The starting design was a helical minibinder of 69 residues, modelled against 5-carboxymethyl-2-hydroxymuconate isomerase from Roseobacteraceae.

Target sequence: MPHVVIEYAEAHLGEPAITALMQAAYEVCATSGVMQPEDVKVRAIPLRHLLLQGGAESFVHITLSLLAGRTPEQKEGHAIALRTRLTADFPDIDALSIDIRDMDPAAYKNAFGSGERGDRVLV

Starting binder sequence: GRTREELDRDIRVVFLSAILALAAERGKNVSGLQRRFAEVIDRAERGELSDAEFQREHQAVLDAYDRLN

Structure prediction before any mutation:
Amino acid sequence: MPHVVIEYAEAHLGEPAITALMQAAYEVCATSGVMQPEDVKVRAIPLRHLLLQGGAESFVHITLSLLAGRTPEQKEGHAIALRTRLTADFPDIDALSIDIRDMDPAAYKNAFGSGERGDRVLV
Amino acid sequence: GRTREELDRDIRVVFLSAILALAAERGKNVSGLQRRFAEVIDRAERGELSDAEFQREHQAVLDAYDRLN
Repeated sequence: MPHVVIEYAEAHLGEPAITALMQAAYEVCATSGVMQPEDVKVRAIPLRHLLLQGGAESFVHITLSLLAGRTPEQKEGHAIALRTRLTADFPDIDALSIDIRDMDPAAYKNAFGSGERGDRVLV
Repeated sequence: GRTREELDRDIRVVFLSAILALAAERGKNVSGLQRRFAEVIDRAERGELSDAEFQREHQAVLDAYDRLN
């Protein structure tokens, strides 16, 4: 159940840019072959307050959280693929960072709305 | 501009090539998988694989990596 959380400098990436960035991150995850595309959840959090060094102004930090069980190389491969895609699509981001984190399978719980039915699905 | 299919292939190539290179650097026995995936890339570049065939070959190499590591 992958979660992609994008924290970004609101003042330096407008709505079209962050929309495109979310889609690009989704595409990397969805085409990797190690997760189901329908399970990938992407969200962006605008940051109004940042303290950065060296004159950096634009900022993006991505956390990809995955259920544990991937090899270290698979997790690094995800980070490399995300970095490669995002630096190509968004070369002007001053500070881009990507972190891959494991979620505990025993503690992670889902509930899905039934959509066209009345009952919630617990997984 | 690249098509969706060309972009998807590039993503898969970067992802799996990175996994195999890192594994090899760390002493894992993936040389056979590296040769297999290099051949898949070469065939794709020569136009010898449909997008669906490339995806299947990519997934097969990734699955083989998972079984060994």

The binder's second helix lay across the target's helices. Its I11, V14, F15, A18, I19 and L22 formed a nonpolar stripe, ending in salt bridges from R26 and the loop residue K28 to an acidic patch, the target's E73 and E76. The fourth helix met the target's loop residues G33, V34 and T71, while the first reached target residues E27, T31 and R85.

Nothing was measured: all structures and outcomes here are computed predictions. Each variant was made from, and compared with, the best design so far, called the template. Mutated positions always belong to the binder.

## Variant 1: positions 58 and 65

Two mutations were made in the fourth helix, H to K at position 58 and Y to F at position 65. H58 had grazed the target's T31 and S32. Y65 had hydrogen-bonded to target residues T71 and E73 and rested against T71 and Q74.

The variant was level with the template by the score and was not kept. K58 hydrogen-bonded to the backbone of the target's T31 and S32, while F65, lacking the hydroxyl, only brushed its neighbours. A gain at one position may have offset a loss at the other.

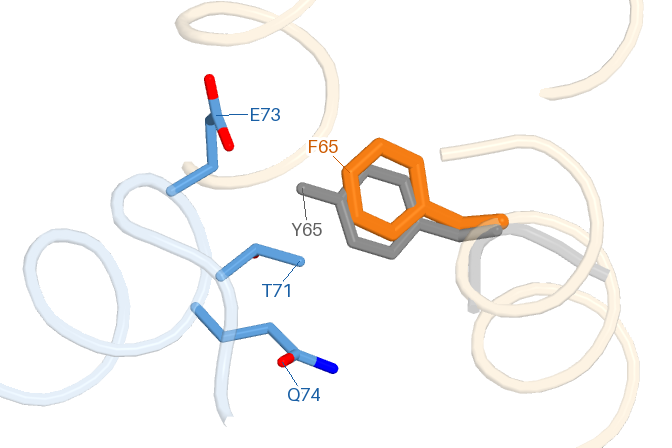
Y to F at position 65 beside target residues T71, E73 and Q74, with the old side chain gray, the new one orange and the target's residues blue. The close-ups each come from a single predicted structure, whose polar contacts are dashed; the text goes by what most predictions agree on, which may be fewer bonds.

## Variant 2: position 23

The mutation was A to H at position 23, where the alanine in the second helix had lightly touched the target's E73.

This variant underperformed severely in silico, and the starting design remained the template. The binder could not be placed reliably, perhaps because a ring did not fit where a methyl group had sufficed.

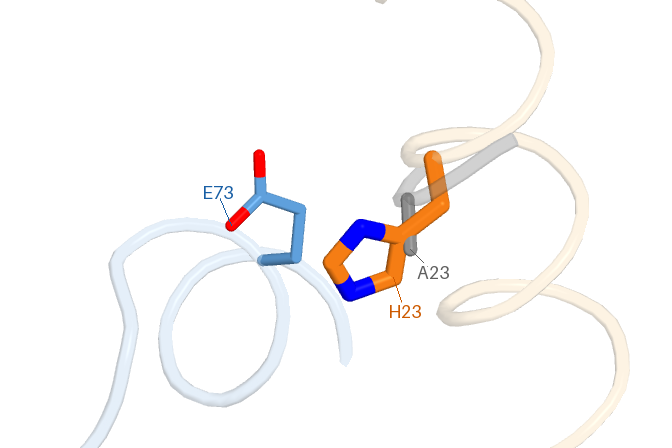
A to H at position 23, with target residue E73.

## Variant 3: position 4

In the first helix came R to H at position 4. The arginine had lain against the target's E27 and formed a salt bridge with it.

The variant was superior by the score and became the template. H4 hydrogen-bonded to the same glutamate, and the binder's I11 gained contact with the target's A81. The shorter side chain may have let the binder settle differently, suggesting that this salt bridge was dispensable.

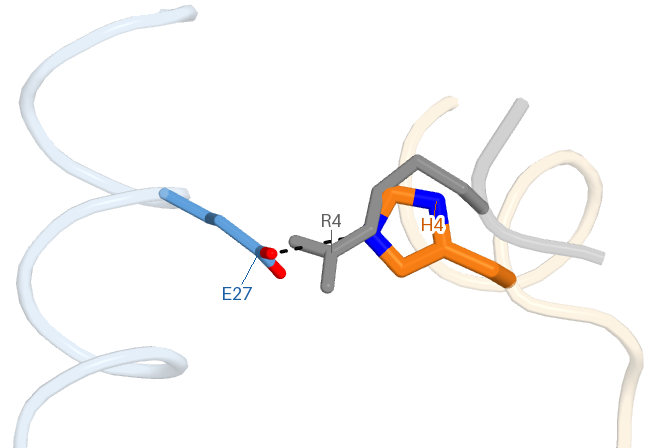
R to H at position 4 near target residue E27, with the old binder laid onto the new pose.

## Variant 4: positions 11 and 19

The second helix received I to P at position 11 and I to V at position 19. I11 had touched the target's V28, A81, T84 and R85, and I19 its E73 and Q74.

The pair outperformed the template in silico, and both were carried forward. P11 touched only the target's V28, while V19 kept the isoleucine's partners. The binder's V14 gained the target's A81, F15 traded A81 for Q74, and L7 lost R85. Smaller side chains may have reseated the helix, and proline is usually tolerated best near a helix's start, but neither mutation could be credited alone.

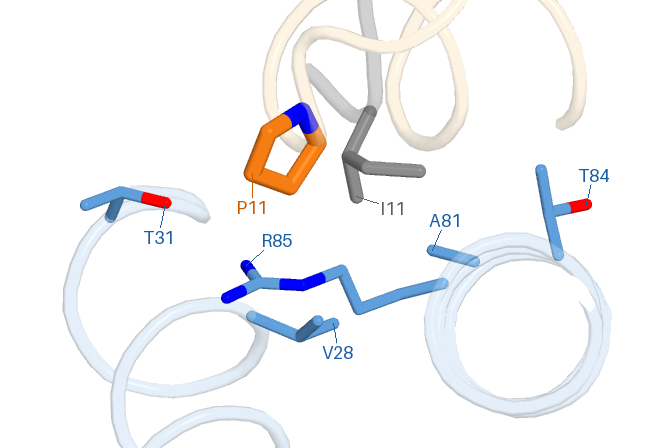
I to P at position 11, with target residues V28, T31, A81, T84 and R85.

## Variant 5: positions 22 and 31

This variant combined L to V at position 22 with S to E at position 31. L22 had leaned on the target's E73 and E76, while S31, in the third helix, had made no lasting contact.

By the score it was inferior, so the template stood. V22 reached the same glutamates and E31 stayed clear of the target, but the binder's F15 lost the target's Q74. Valine is shorter and less suited to helices than leucine, which may have mattered, although the added charge could also have contributed.

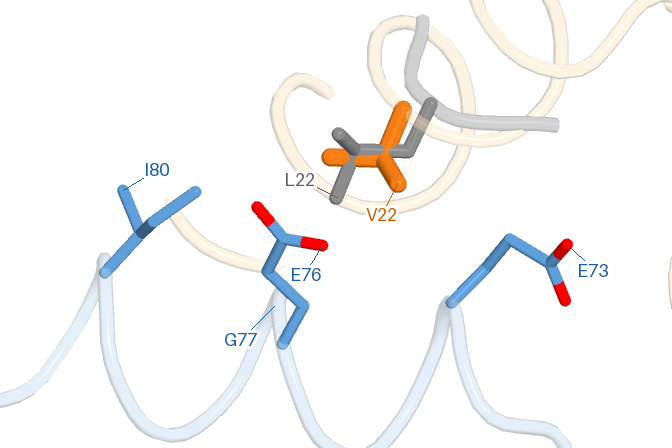
L to V at position 22, with target residues E73, E76, G77 and I80.

## Variant 6: positions 22 and 23

The mutations were L to Y at position 22 and A to R at position 23. The leucine had covered the target's E73 and E76, and the alanine had just reached E73.

The result was far inferior by the score and was discarded. No dependable binding arrangement emerged. Crowding was a plausible cause, since both side chains grew, and offering arginine to the acidic patch did not compensate.

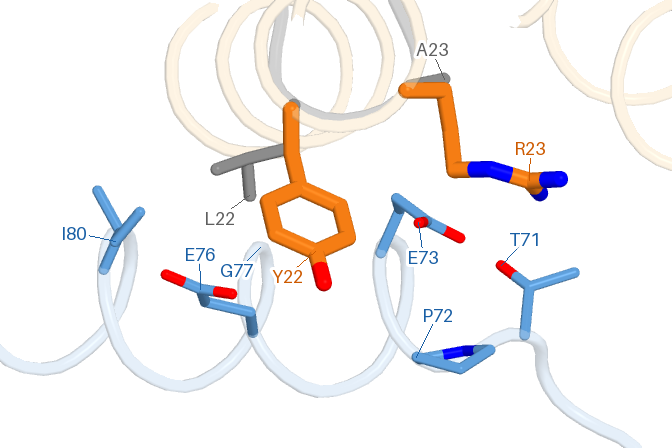
L to Y at position 22 and A to R at position 23, laid onto the earlier pose near target residues E73, E76 and I80.

## Variant 7: position 29

A loop residue with no regular target contact was mutated, N to D at position 29.

The variant performed about as well as the template in silico and was not adopted. D29 also stayed off the target, which probably explained why the extra charge mattered little.

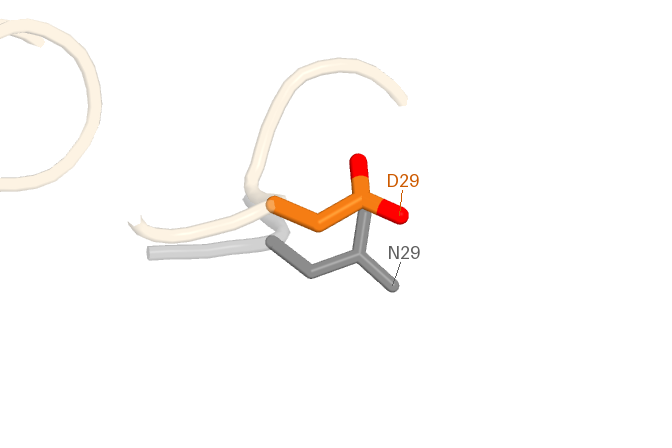
N to D at position 29, with no target residue close enough to be drawn.

## Variant 8: positions 12 and 15

Here R to T at position 12 accompanied F to S at position 15. R12 had rested on the target's T31, and F15 had nestled among its S32, V34, Q74, G77 and H78.

In silico the variant underperformed by a wide margin and was dropped. Its placement on the target was uncertain. Glycine has no side chain, so the target's G77 leaves room for a ring that serine probably could not replace, though losing R12 may also have hurt.

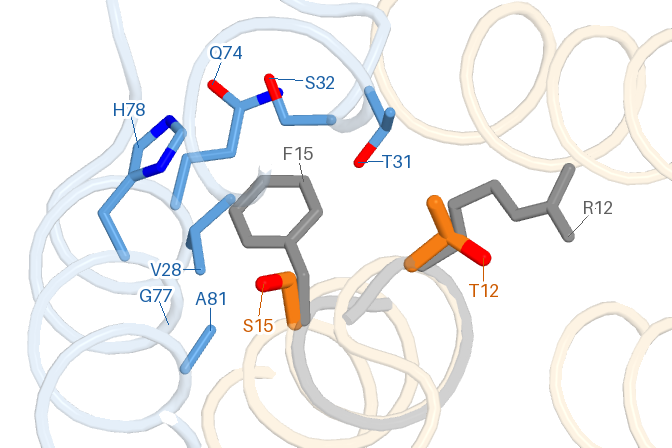
R to T at position 12 and F to S at position 15, laid onto the earlier pose near target residues T31, S32, G77 and H78.

## Variant 9: positions 22 and 28

L to Y at position 22 was paired with K to L at position 28. L22 had touched the target's E73 and E76, and K28 had formed a salt bridge with E73.

The score rated this variant far inferior, leaving the template in place. The model found no convincing complex. Tyrosine was shared with variant 6, which made its bulk a suspect, but it was never tested alone.

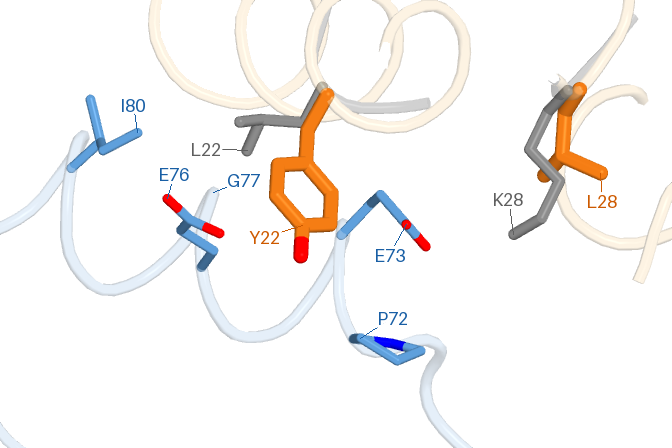
L to Y at position 22 and K to L at position 28, laid onto the earlier pose near target residues E73 and E76.

## Variant 10: position 22

The sole mutation was L to K at position 22, replacing the leucine that lay against the target's E73 and E76.

It underperformed heavily in silico and was set aside. Despite the complementary charge, the binder had no well-defined position. Leucine probably served to cover the nonpolar stems of the glutamates, while the binder's R26 already paired with their charges.

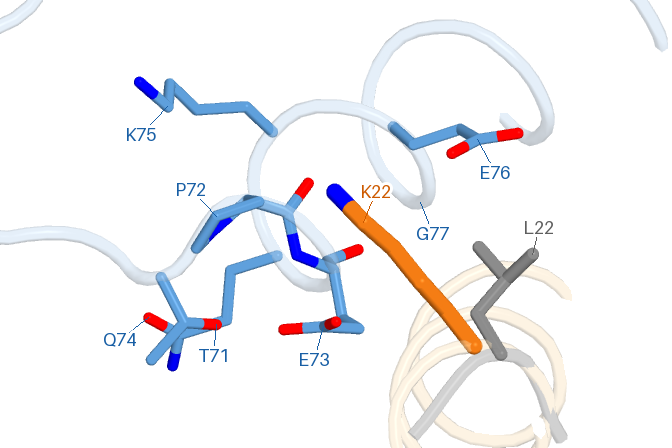
L to K at position 22, laid onto the earlier pose near target residues E73, E76 and G77.

## Variant 11: positions 15 and 19

The variant carried F to N at position 15 and V to I at position 19. F15 had filled the space around the target's V34, G77 and H78, and V19 had met its E73 and Q74.

It proved greatly inferior by the score, and the template was retained. No trustworthy contacts could be read. Because the starting design had docked with isoleucine at position 19, the small, polar asparagine was the likelier cause.

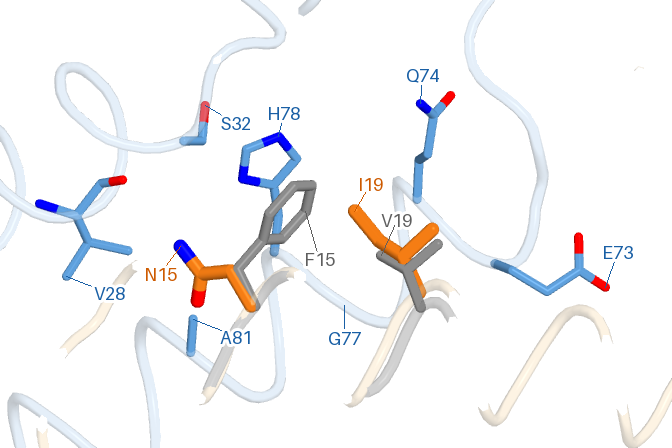
F to N at position 15 and V to I at position 19, laid onto the earlier pose near target residues E73, Q74, G77 and H78.

## Variant 12: positions 4 and 29

H to R at position 4 restored the original residue, alongside N to D at position 29. In this template, neither H4 nor N29 had held a consistent target contact.

The combination outperformed the template in silico and replaced it. R4 and D29 also stayed off the target, so the contacts did not explain the gain. Aspartate alone had been neutral, pointing to arginine or the pairing, and the contrast with variant 3 suggested that position 4's preference depended on the rest of the binder.

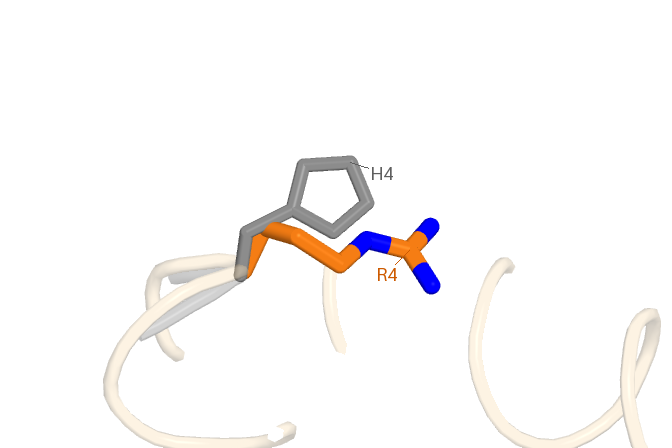
H to R at position 4, with no target residue close enough to be drawn.

## Variant 13: position 19

The mutation V to Y at position 19 replaced a side chain tucked against the target's E73 and Q74.

By the score this variant was much inferior, and it was not kept. The binder could not be docked with any certainty. A space that had accepted valine and isoleucine was probably too shallow for tyrosine.

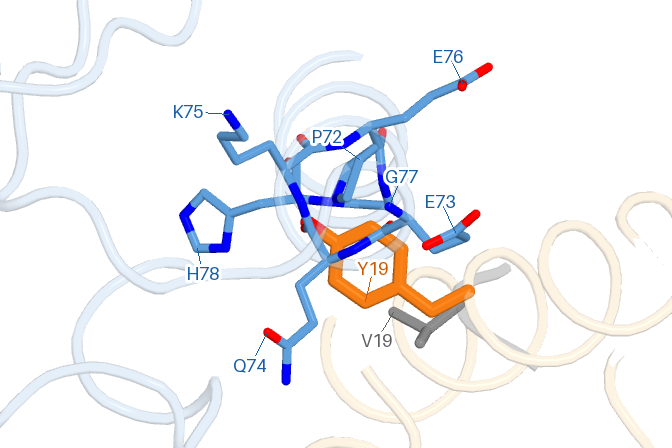
V to Y at position 19, laid onto the earlier pose near target residues E73, Q74 and G77.

## Variant 14: positions 19 and 28

V to I at position 19 came with K to V at position 28. V19 had contacted the target's E73 and Q74, while K28 now only skimmed E73.

The variant underperformed in silico, so the template stayed. I19 kept the same partners, the binder's new V28 made no lasting contact, and its F15 lost the target's Q74. Isoleucine's extra carbon may have nudged the helix, or the lysine's charge may have been missed.

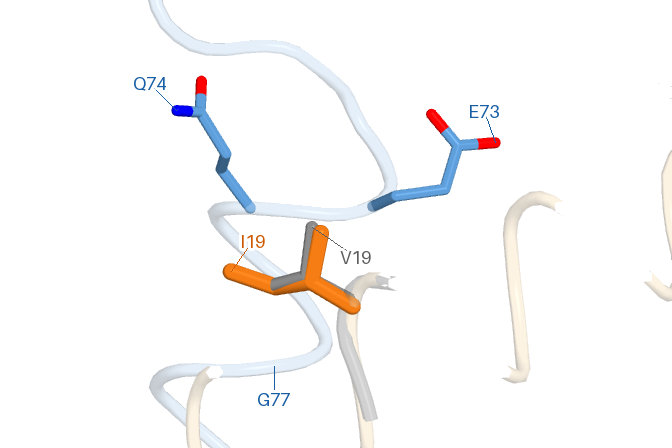
V to I at position 19, with target residues E73, Q74 and G77.

## Variant 15: position 14

The second helix was mutated V to A at position 14, where valine had touched the target's I80, A81 and T84.

The alanine variant was inferior by the score and was not carried forward. A14 still met the target's A81 and T84 but no longer reached I80, so lost hydrophobic contact was the likely cost.

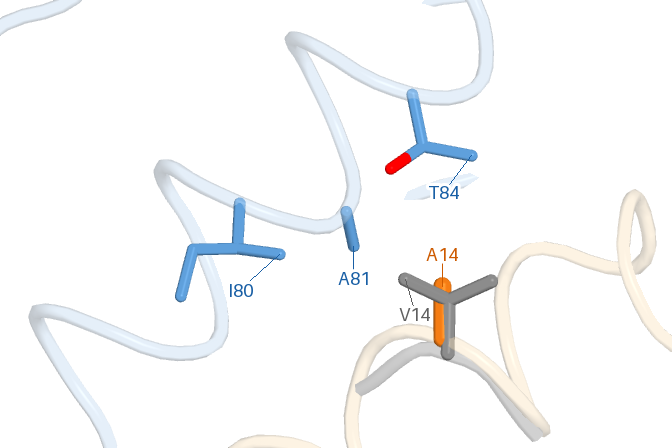
V to A at position 14, with target residues I80, A81 and T84.

## Variant 16: positions 15 and 62

F to L at position 15 was combined with L to F at position 62. F15 had touched the target's S32, V34, Q74, G77 and H78, and L62, in the fourth helix, its G33 and V34.

This exchange underperformed sharply in silico and was abandoned. L15 retained only the target's G77 and H78, while F62 met V34 and Q74. The binder's Q55 and Q59 lost their hydrogen bonds to the backbone of target residues T31 and G33. Leucine may have underfilled the hollow while the new ring displaced the fourth helix.

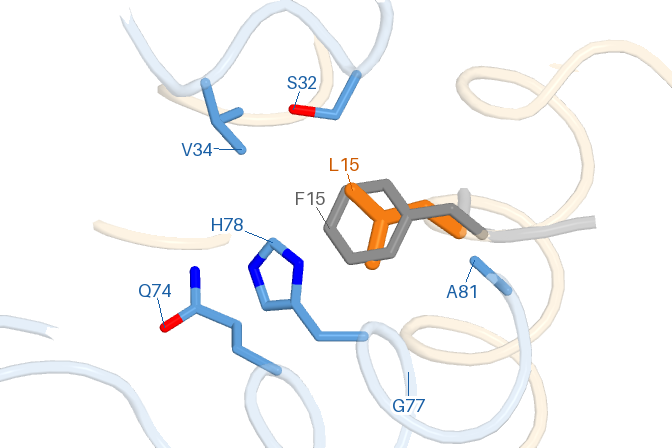
F to L at position 15, with target residues S32, V34, Q74, G77, H78 and A81.

## Variant 17: position 22

The mutation was L to E at position 22, where leucine had sat against the target's E73 and E76.

The score placed it far below the template, which was kept. No reliable bound structure resulted. Repulsion between glutamates was plausible, but lysine had also fared badly, so losing the nonpolar side chain was the more general explanation.

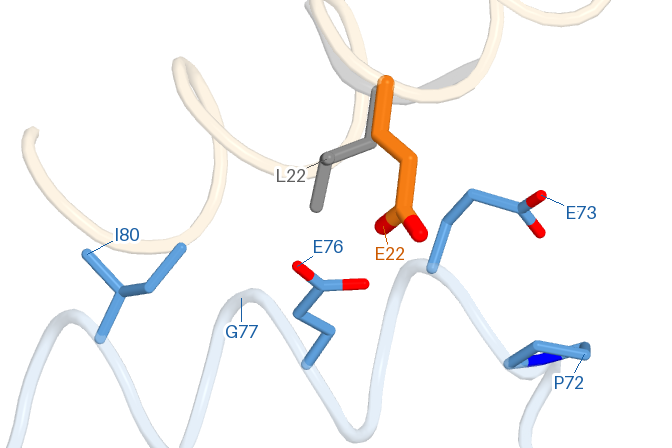
L to E at position 22, laid onto the earlier pose near target residues E73, E76, G77 and I80.

## What the predictions favor

The best design was variant 12, far superior to the start by the score and with a confidently predicted interface. It carried I to P at position 11, I to V at position 19 and N to D at position 29.

Final binder sequence: GRTREELDRDPRVVFLSAVLALAAERGKDVSGLQRRFAEVIDRAERGELSDAEFQREHQAVLDAYDRLN

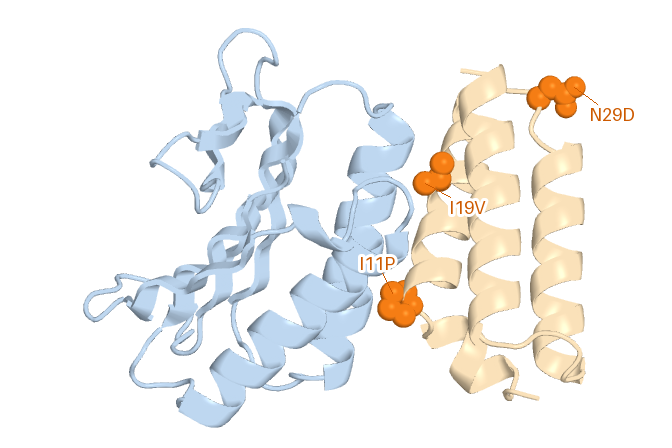
The final complex, with the target pale blue, the binder pale orange and the side chains that differ from the start as orange spheres.

The predictions favor a closely fitted nonpolar stripe on the binder's second helix. It calls for phenylalanine at position 15 over the target's G77 and H78, valine at position 14 to reach I80, and leucine at position 22 against E73 and E76. Compact residues suit positions 19 and 23, and proline at position 11 was favored together with valine at position 19.

Around that stripe, the best model kept the binder's R26 paired with the acidic patch and L62 against the target's G33 and V34. The binder's Q55, H58 and Q59 hydrogen-bonded to the target's backbone from T31 to G33, and its Y65 and D66 to the target's T71 and Q74. Most of these supporting residues were never varied alone.

For predicted binding, the changes to avoid are shrinking positions 14 or 15, adding bulk at positions 19, 22 or 23, and placing either charge at position 22, even though the target beside it is acidic.